# Reading a minibinder's interface with an AlpA family regulator

The surface this binder covers has two parts: a helical face, where methionine and tryptophan lie among charged and polar side chains, and a neighbouring stretch of strand and loop that carries arginines. It belongs to an AlpA family transcriptional regulator from an unclassified Methylobacterium, and the sequence shown may be just one domain of that protein.

Target sequence: MSERQKLYCTATQVRRRYGGISEMGLWRWIHDGKIDFPKPDLIVNGRRLWSEETLDRFDARLSVKEAA

Starting design, a 94-residue minibinder: SKSESEIKEEVFEIAEEVYKEVKDLIDDDDEPLSPSVKRLIIRLFRRKLSKRFGKRVAREVIAELERKWEALETFFMFLDVVYNTVLKIKLAEQ

This is the structural model for those sequences.
């Protein structure tokens, strides 16, 4: 039975997803126009949260053209 | 005068320097900072902003941080305020 609600990642989970980048690295990714990493979808009690959908869209921009 | 890109890079450098001094006090970027750690962060930003951007910019940024003190629960919320406030001030001077 598939979940229909959004699943959210914390900054710690996001950093793990992208190869263990540093906390400052993630912050720079958001603010550096070259990377243009998405801003958090929600901030709850100080915690930055990104939906998996948002991260999947970012991944699509970074896709390596390996498939034929 | 400095370009927007140059101003951003100076803020990034200050943020890196402050982070290096406090990183051992930040156990999880999802956890609230203690009041003592918040005071240390403000002290460090005041010093580094004064050096890079002068006393007026430092005073304005610190005032903004203090006004938002109760809401600034994490280090990266402090960084966001510093970043946005410095850029607002410096770009308005253009």

The binder meets this surface with helix 1, helix 4 and residues in its loops. Every substitution below is in the binder, and each mutant is made from the best design so far and compared with it. All structures and binding effects are computed, and none has been tested by experiment.

## The helices over the target's Met24 and Trp27

How is predicted binding affected by L79I together with Y83I?

Negatively. In binder helix 4, Leu79 rests against the target's Met24 and Trp27, while Tyr83 lies against its Trp27 and His31. The mutant has no reliably modelled pose. Isoleucine branches close to the backbone and has no ring, so it may fit this patch poorly, but neither substitution can be blamed alone.

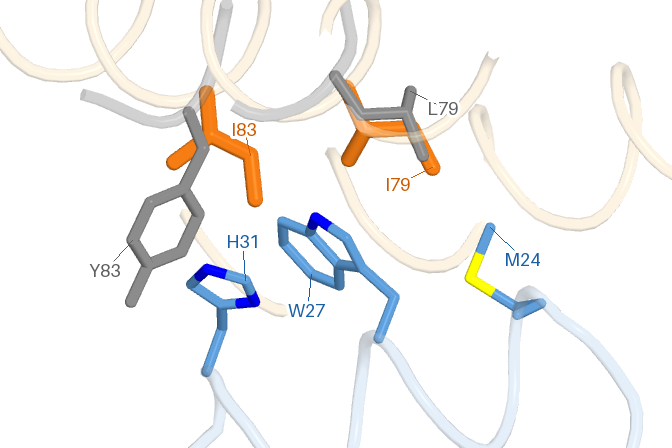
L79I and Y83I beside the target's Met24, Trp27 and His31, with old side chains gray, new ones orange and target residues blue. These views use one predicted model apiece and draw its polar contacts as dashes; the description keeps to bonds found in a majority of the models.

Do E9F and E16I push the expected affinity up or down?

Down. In binder helix 1, Glu9 forms a salt bridge with target Arg28, and Glu16 leans on target Met24. The mutant cannot be placed on the target with confidence. Removing two negative charges near an arginine is a plausible cost, though the substitutions are not separated. The starting design stays.

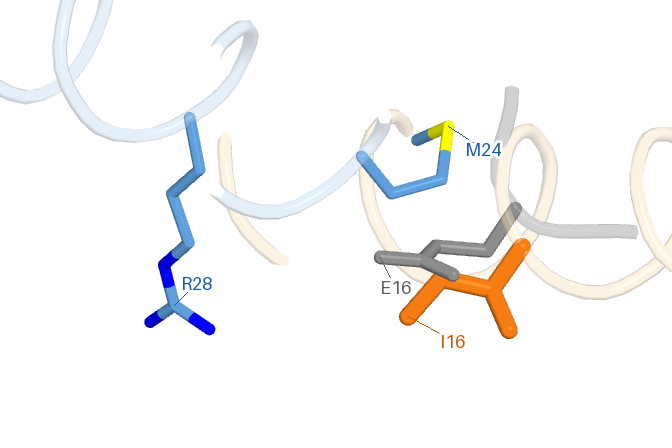
E16I beside the target's Met24 and Arg28.

## The loop by the target's Glu23 and Asn45

Is complex formation predicted to be favoured or disfavoured by D29F?

Favoured, and strongly. The binder's loop residue Asp29 makes a hydrogen bond to target Thr12 and a salt bridge with target Arg15, but it also presses against the negatively charged target Glu23. Phe29 gives up both polar links and simply lies against that glutamate. Replacing charge repulsion with nonpolar contact probably outweighs the lost bonds. This mutant becomes the best design so far.

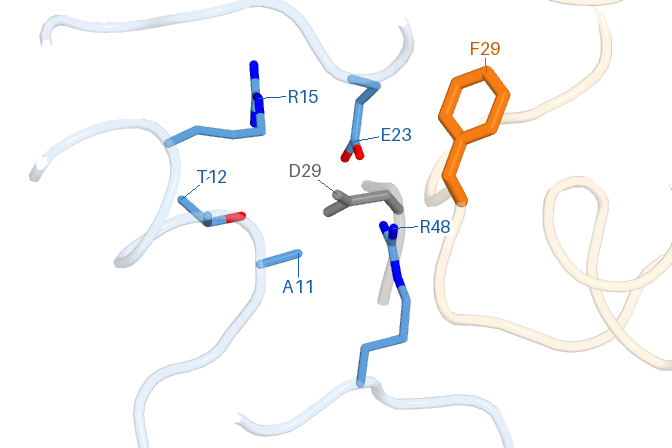
D29F among the target's Thr12, Arg15, Glu23 and Arg48.

A quick check on P32K: predicted gain, loss or wash?

A wash. Pro32 in the binder's loop only grazes target Asn45, and Lys32 finds no lasting partner, which suggests that this position contributes little to the interface. The substitution is not kept.

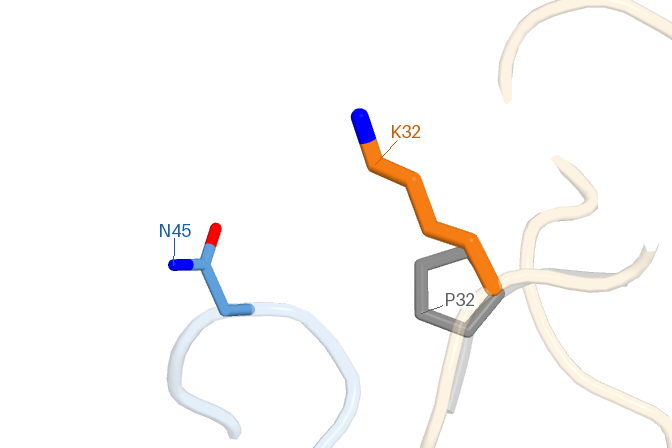
P32K near the target's Asn45.

## The target's helical face and strand arginines

Suppose F12G is swapped in. Would that be an upgrade for modelled binding?

No, a large downgrade. Phe12 in binder helix 1 spreads across the target's Trp27, Arg28 and His31, whereas Gly12 hardly reaches even the arginine. Losing the ring probably leaves this patch uncovered, and glycine may also loosen the helix.

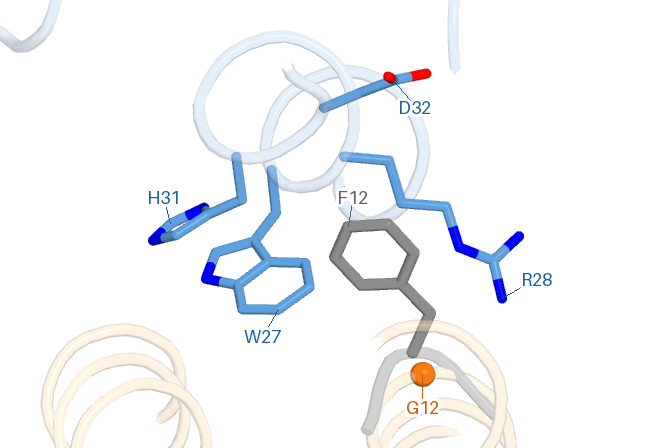
F12G facing the target's Trp27, Arg28 and His31.

Are Y19W and D30Y together likely to hurt the interaction?

Yes, they are predicted to hurt it badly. In binder helix 1, Trp19 touches target Met24 just as Tyr19 does. In the loop, Asp30 lies along target Arg47 and forms a salt bridge with target Arg48, while Tyr30 only brushes the target's Ala11, Thr12 and Arg47. Binder Thr74 also leaves target Gly46. The missing salt bridge is a likely cause, although Y19W may contribute.

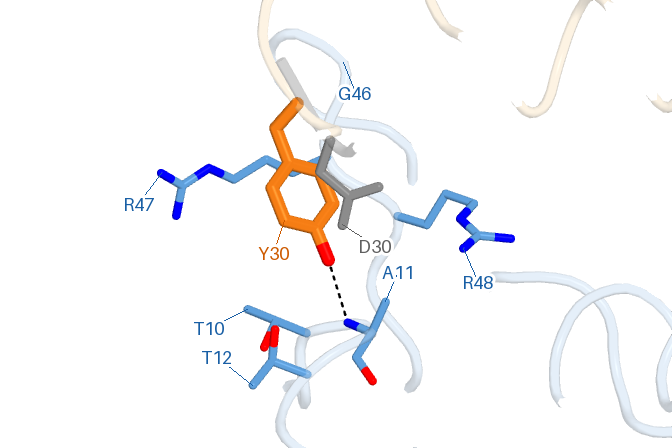
D30Y near the target's Ala11, Thr12, Arg47 and Arg48.

What does D80W do to computed binding?

It weakens it. Asp80 in binder helix 4 hydrogen-bonds to the target's Trp27 and His31, and Trp80 touches both rings without those bonds. Other contacts shift: binder Phe12 trades target His31 for Asp32, binder Ala15 trades target Trp27 for Met24, and binder Thr74 loses target Gly46. Bulk seems a poor replacement for well-placed hydrogen bonds.

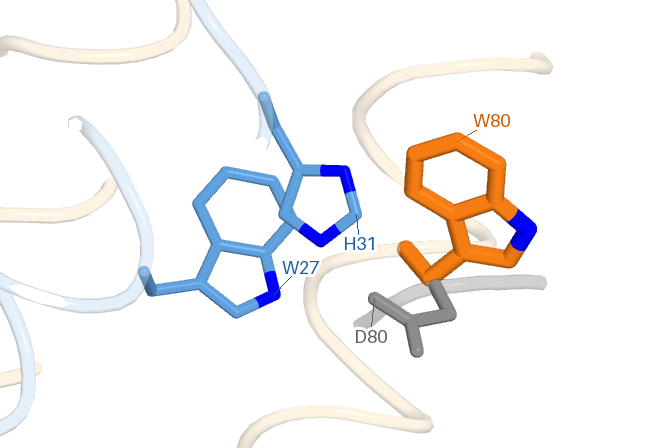
D80W beside the target's Trp27 and His31.

## The binder's loops

Which way does F29Y move the predicted affinity, up or down?

Down, a long way. Either ring lies against target Glu23, but in the mutant, binder Phe76 loses touch with target Met24. Tyrosine adds only a hydroxyl, which may be costly in a spot that prefers a nonpolar group. The contacts alone do not explain so large a drop.

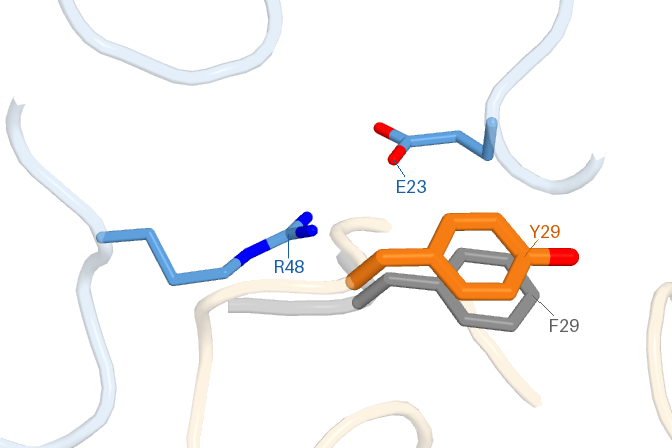
F29Y beside the target's Glu23 and Arg48.

Do D30F and E73D favour or disfavour the modelled complex?

They strongly disfavour it, and no dependable pose emerges. Phenylalanine cannot reproduce the salt bridge from binder Asp30 to target Arg48. Binder Glu73 only skims the target's Asn45 and Gly46, so D30F is the likelier cause, though it is not tested alone.

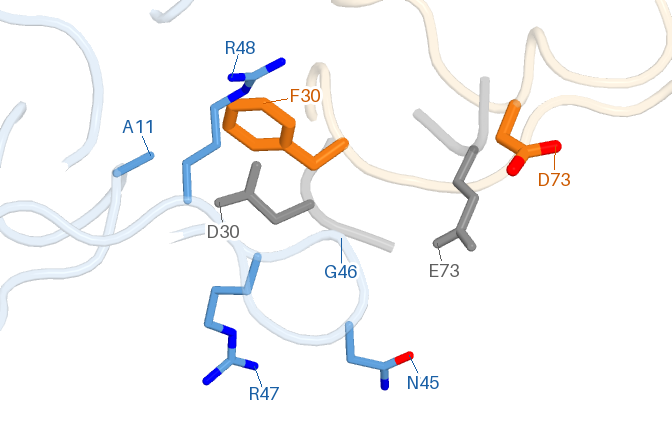
D30F and E73D near the target's Asn45, Gly46, Arg47 and Arg48.

## Helix 1 and the loop that follows it

Would swapping in F12I and D30T be an upgrade for predicted binding?

No, a steep downgrade. Binder Ile12 keeps the target's Trp27 and His31 but misses its Arg28. Binder Thr30 lets go of the target's Arg47 and Arg48 and just grazes its Glu23. The salt bridge to target Arg28 passes from binder Glu9 to Glu16, and binder Tyr83 loses its hydrogen bond to the backbone of target His31. With both regions disturbed, the cost cannot be apportioned.

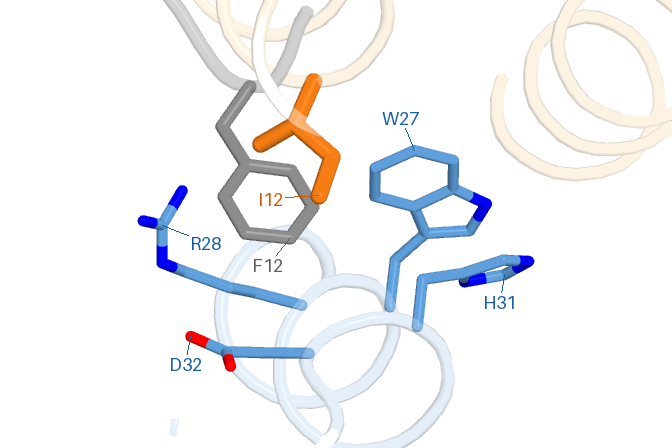
F12I facing the target's Trp27, Arg28 and His31.

Should E9Q with F12L be expected to harm the interaction?

Yes, the computed harm is large. Neutral Gln9 loses the salt bridge to target Arg28, and Leu12 reaches the target's Trp27 and Arg28 but not its His31. Binder Glu16 leaves target Met24 to pair with the arginine, apparently without making up the difference. Like isoleucine, leucine seems unable to span the patch that phenylalanine covers, though the lost charge may matter too.

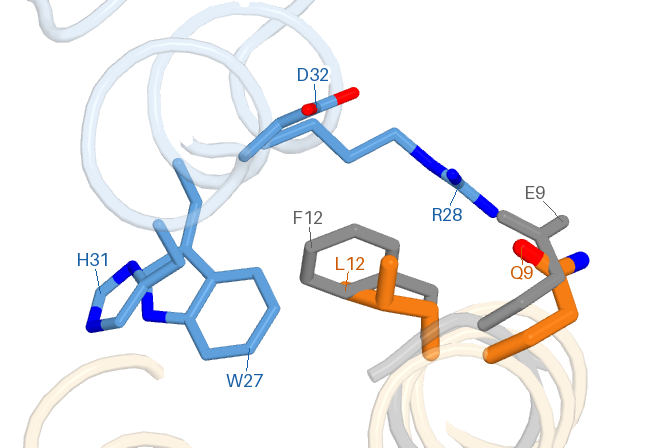
F12L and E9Q by the target's Trp27, Arg28 and His31.

How is modelled binding affected by A15L plus E16A?

Very negatively. The binder's small Ala15 sits against target Trp27, and its Glu16 against target Met24. The mutant has no trustworthy pose, so any explanation is tentative: leucine may crowd the tryptophan, while alanine may fall short of the methionine.

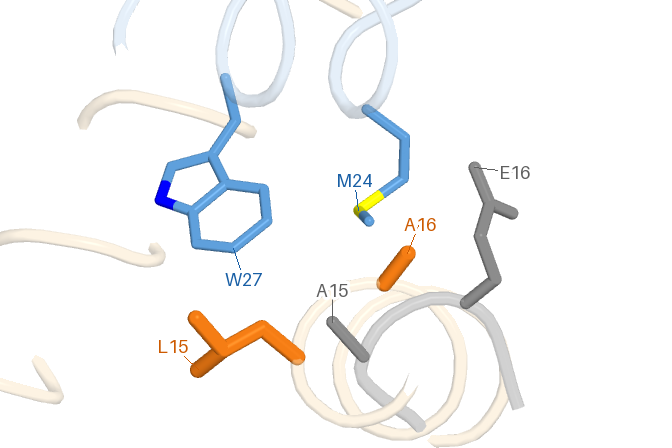
A15L and E16A, laid onto the earlier design's pose, beside the target's Met24 and Trp27.

Does pairing K8T with A15L send the expected affinity up or down?

Sharply down, again without a reliable pose. Binder Lys8 makes only glancing contact with the target's His31 and Gly33, while binder Ala15 lies directly on target Trp27. Both mutants containing A15L fare badly, which suggests limited room there without isolating the effect.

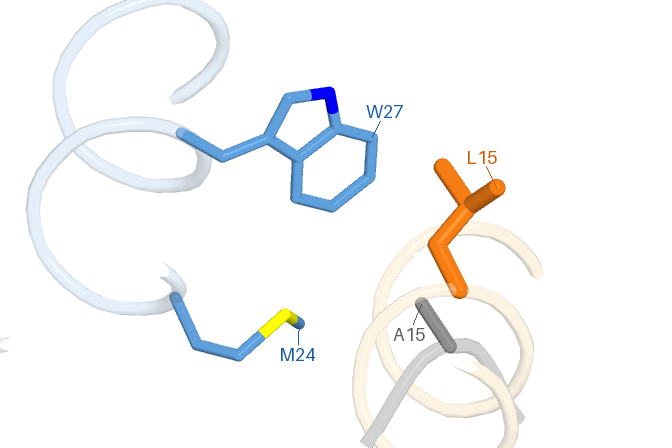
A15L, overlaid on the earlier design's pose, with the target's Met24 and Trp27.

Is predicted complex formation favoured or disfavoured by E9Q with F29K?

Heavily disfavoured. E9Q removes the charge that pairs with target Arg28, and F29K removes the ring lying on target Glu23. Lysine might seem a natural partner for that glutamate, but no convincing pose supports the idea, and either substitution could be responsible. The best design so far still carries only D29F.

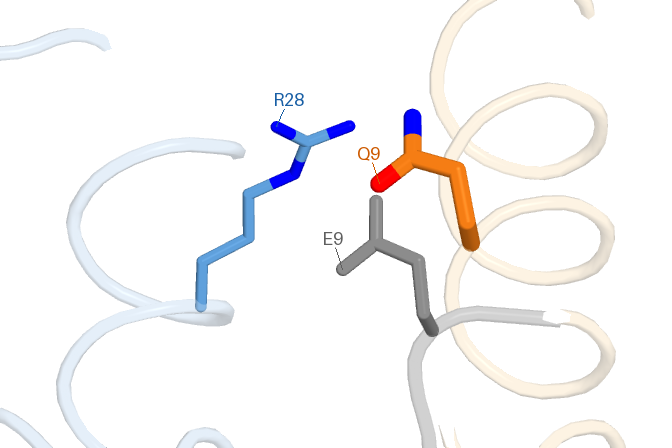
E9Q beside the target's Arg28.

## Around the target's Glu23, Met24 and Arg28

F29L together with E73S: a computed gain, loss or wash?

A gain. Binder Leu29 keeps the contact with target Glu23 and adds target Met24, while Ser73 drops the faint contacts with the target's Asn45 and Gly46. Binder Asp30 gains a hydrogen bond to the backbone of target Arg48.

There are apparent costs: the binder's Asp28 and Asp30 come near the like charge of target Glu23, and binder Phe76 leaves the target's Glu23, Met24 and Trp27. A better-seated loop may outweigh these, though neither substitution earns the credit alone. Both are carried forward.

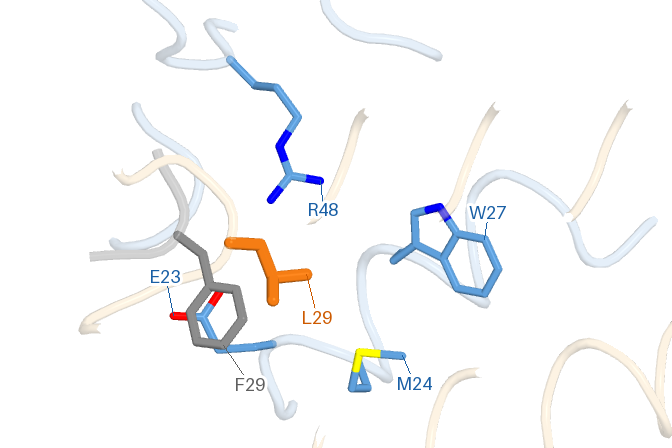
F29L among the target's Glu23, Met24, Trp27 and Arg48.

Suppose F12M and E16R go in together. Is that a predicted upgrade?

No, a downgrade. Binder Met12 holds the target's Arg28 and His31 but loses its Trp27. Binder Arg16 gives up the contact with target Met24 and brings a positive charge near target Arg28. Reduced packing and repulsion may both contribute, and neither substitution is kept.

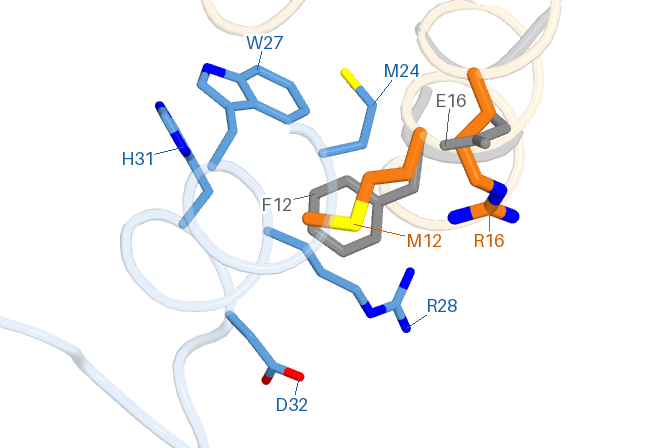
F12M and E16R facing the target's Met24, Trp27, Arg28 and His31.

## Helix 4, from the target's Gly46 to its His31

Is L29F with F76Y likely to hurt the interaction?

No, it is predicted to help. The restored Phe29 touches the target's Glu23 and Met24, as leucine does, and its backbone hydrogen-bonds to that glutamate. Binder Phe76 lies against the target's Ile43 and Arg48, whereas Tyr76 keeps the arginine and hydrogen-bonds to the backbone of target Gly46.

Binder Ala15 also gains target Met24, and binder Glu16 pairs with target Arg28. The added polar links plausibly explain the improvement, which belongs to the pair. This mutant becomes the best design so far.

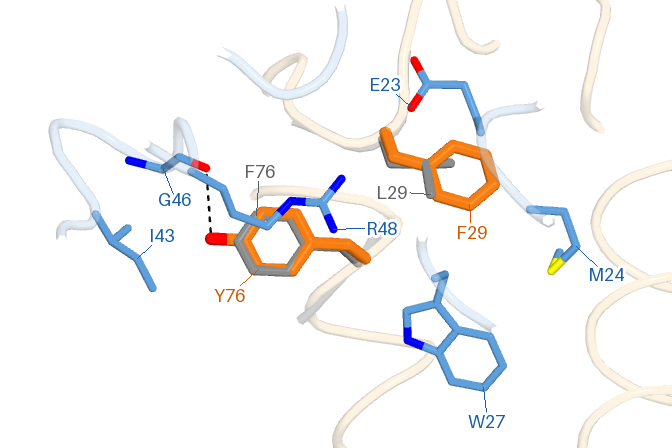
L29F and F76Y with the target's Glu23, Met24, Ile43, Gly46 and Arg48.

How do Y76G and Y83F affect expected binding?

Negatively. Binder Gly76 loses the target's Gly46 and Arg48 and scarcely reaches its Trp27. Binder Phe83 still lies on the target's Trp27 and His31, but lacks the hydroxyl to bond with that histidine's backbone. Binder Asp28 also loses a salt bridge to target Arg47, and binder Leu79 leaves target Met24. Either substitution may contribute, and neither is kept.

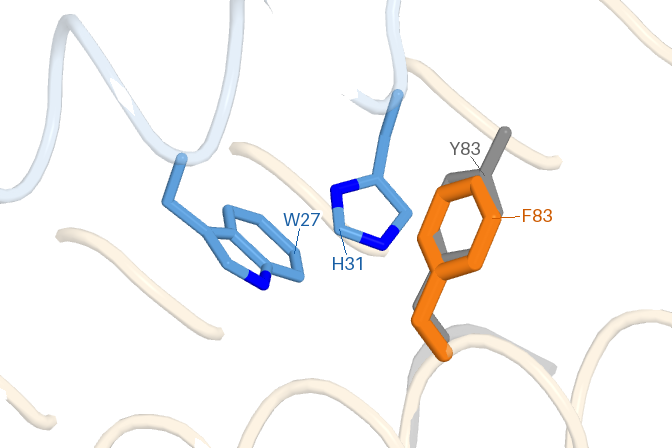
Y83F beside the target's Trp27 and His31.

## The whole interface

The best design overall carries D29F, E73S and F76Y relative to the start. It is predicted to bind far better than the starting design, and its interface is modelled with confidence.

Final sequence: SKSESEIKEEVFEIAEEVYKEVKDLIDDFDEPLSPSVKRLIIRLFRRKLSKRFGKRVAREVIAELERKWEALSTFYMFLDVVYNTVLKIKLAEQ

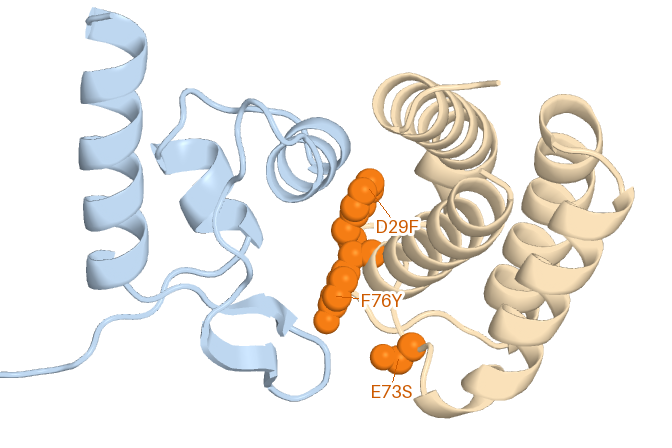
The final complex, with the target pale blue, the binder pale orange and side chains that differ from the start shown as orange spheres.

On the target's helical face, the predictions favour broad packing supported by polar links. Binder Phe12 spans the target's Trp27, Arg28 and His31, which no replacement tried there manages, and binder Asp80 supplies hydrogen bonds to the tryptophan and histidine. Evidence from paired substitutions also supports keeping the binder's small Ala15, its Leu79 and Tyr83, and its Glu9 and Glu16 as partners for target Arg28.

Beside target Glu23, they favour a nonpolar side chain at binder position 29: phenylalanine has the clearest support, and leucine also appears in an improved mutant. Along the target's Gly46, Arg47 and Arg48, they favour an acidic binder Asp30 and a hydrogen-bonding binder Tyr76, although each is only ever changed alongside another position.

The predictions argue against aspartate or tyrosine at binder position 29, glycine at 12 and tryptophan at 80. More tentatively, they discourage extra bulk at 15, a positive charge at 16, and removing the negative charges that meet the target's arginines.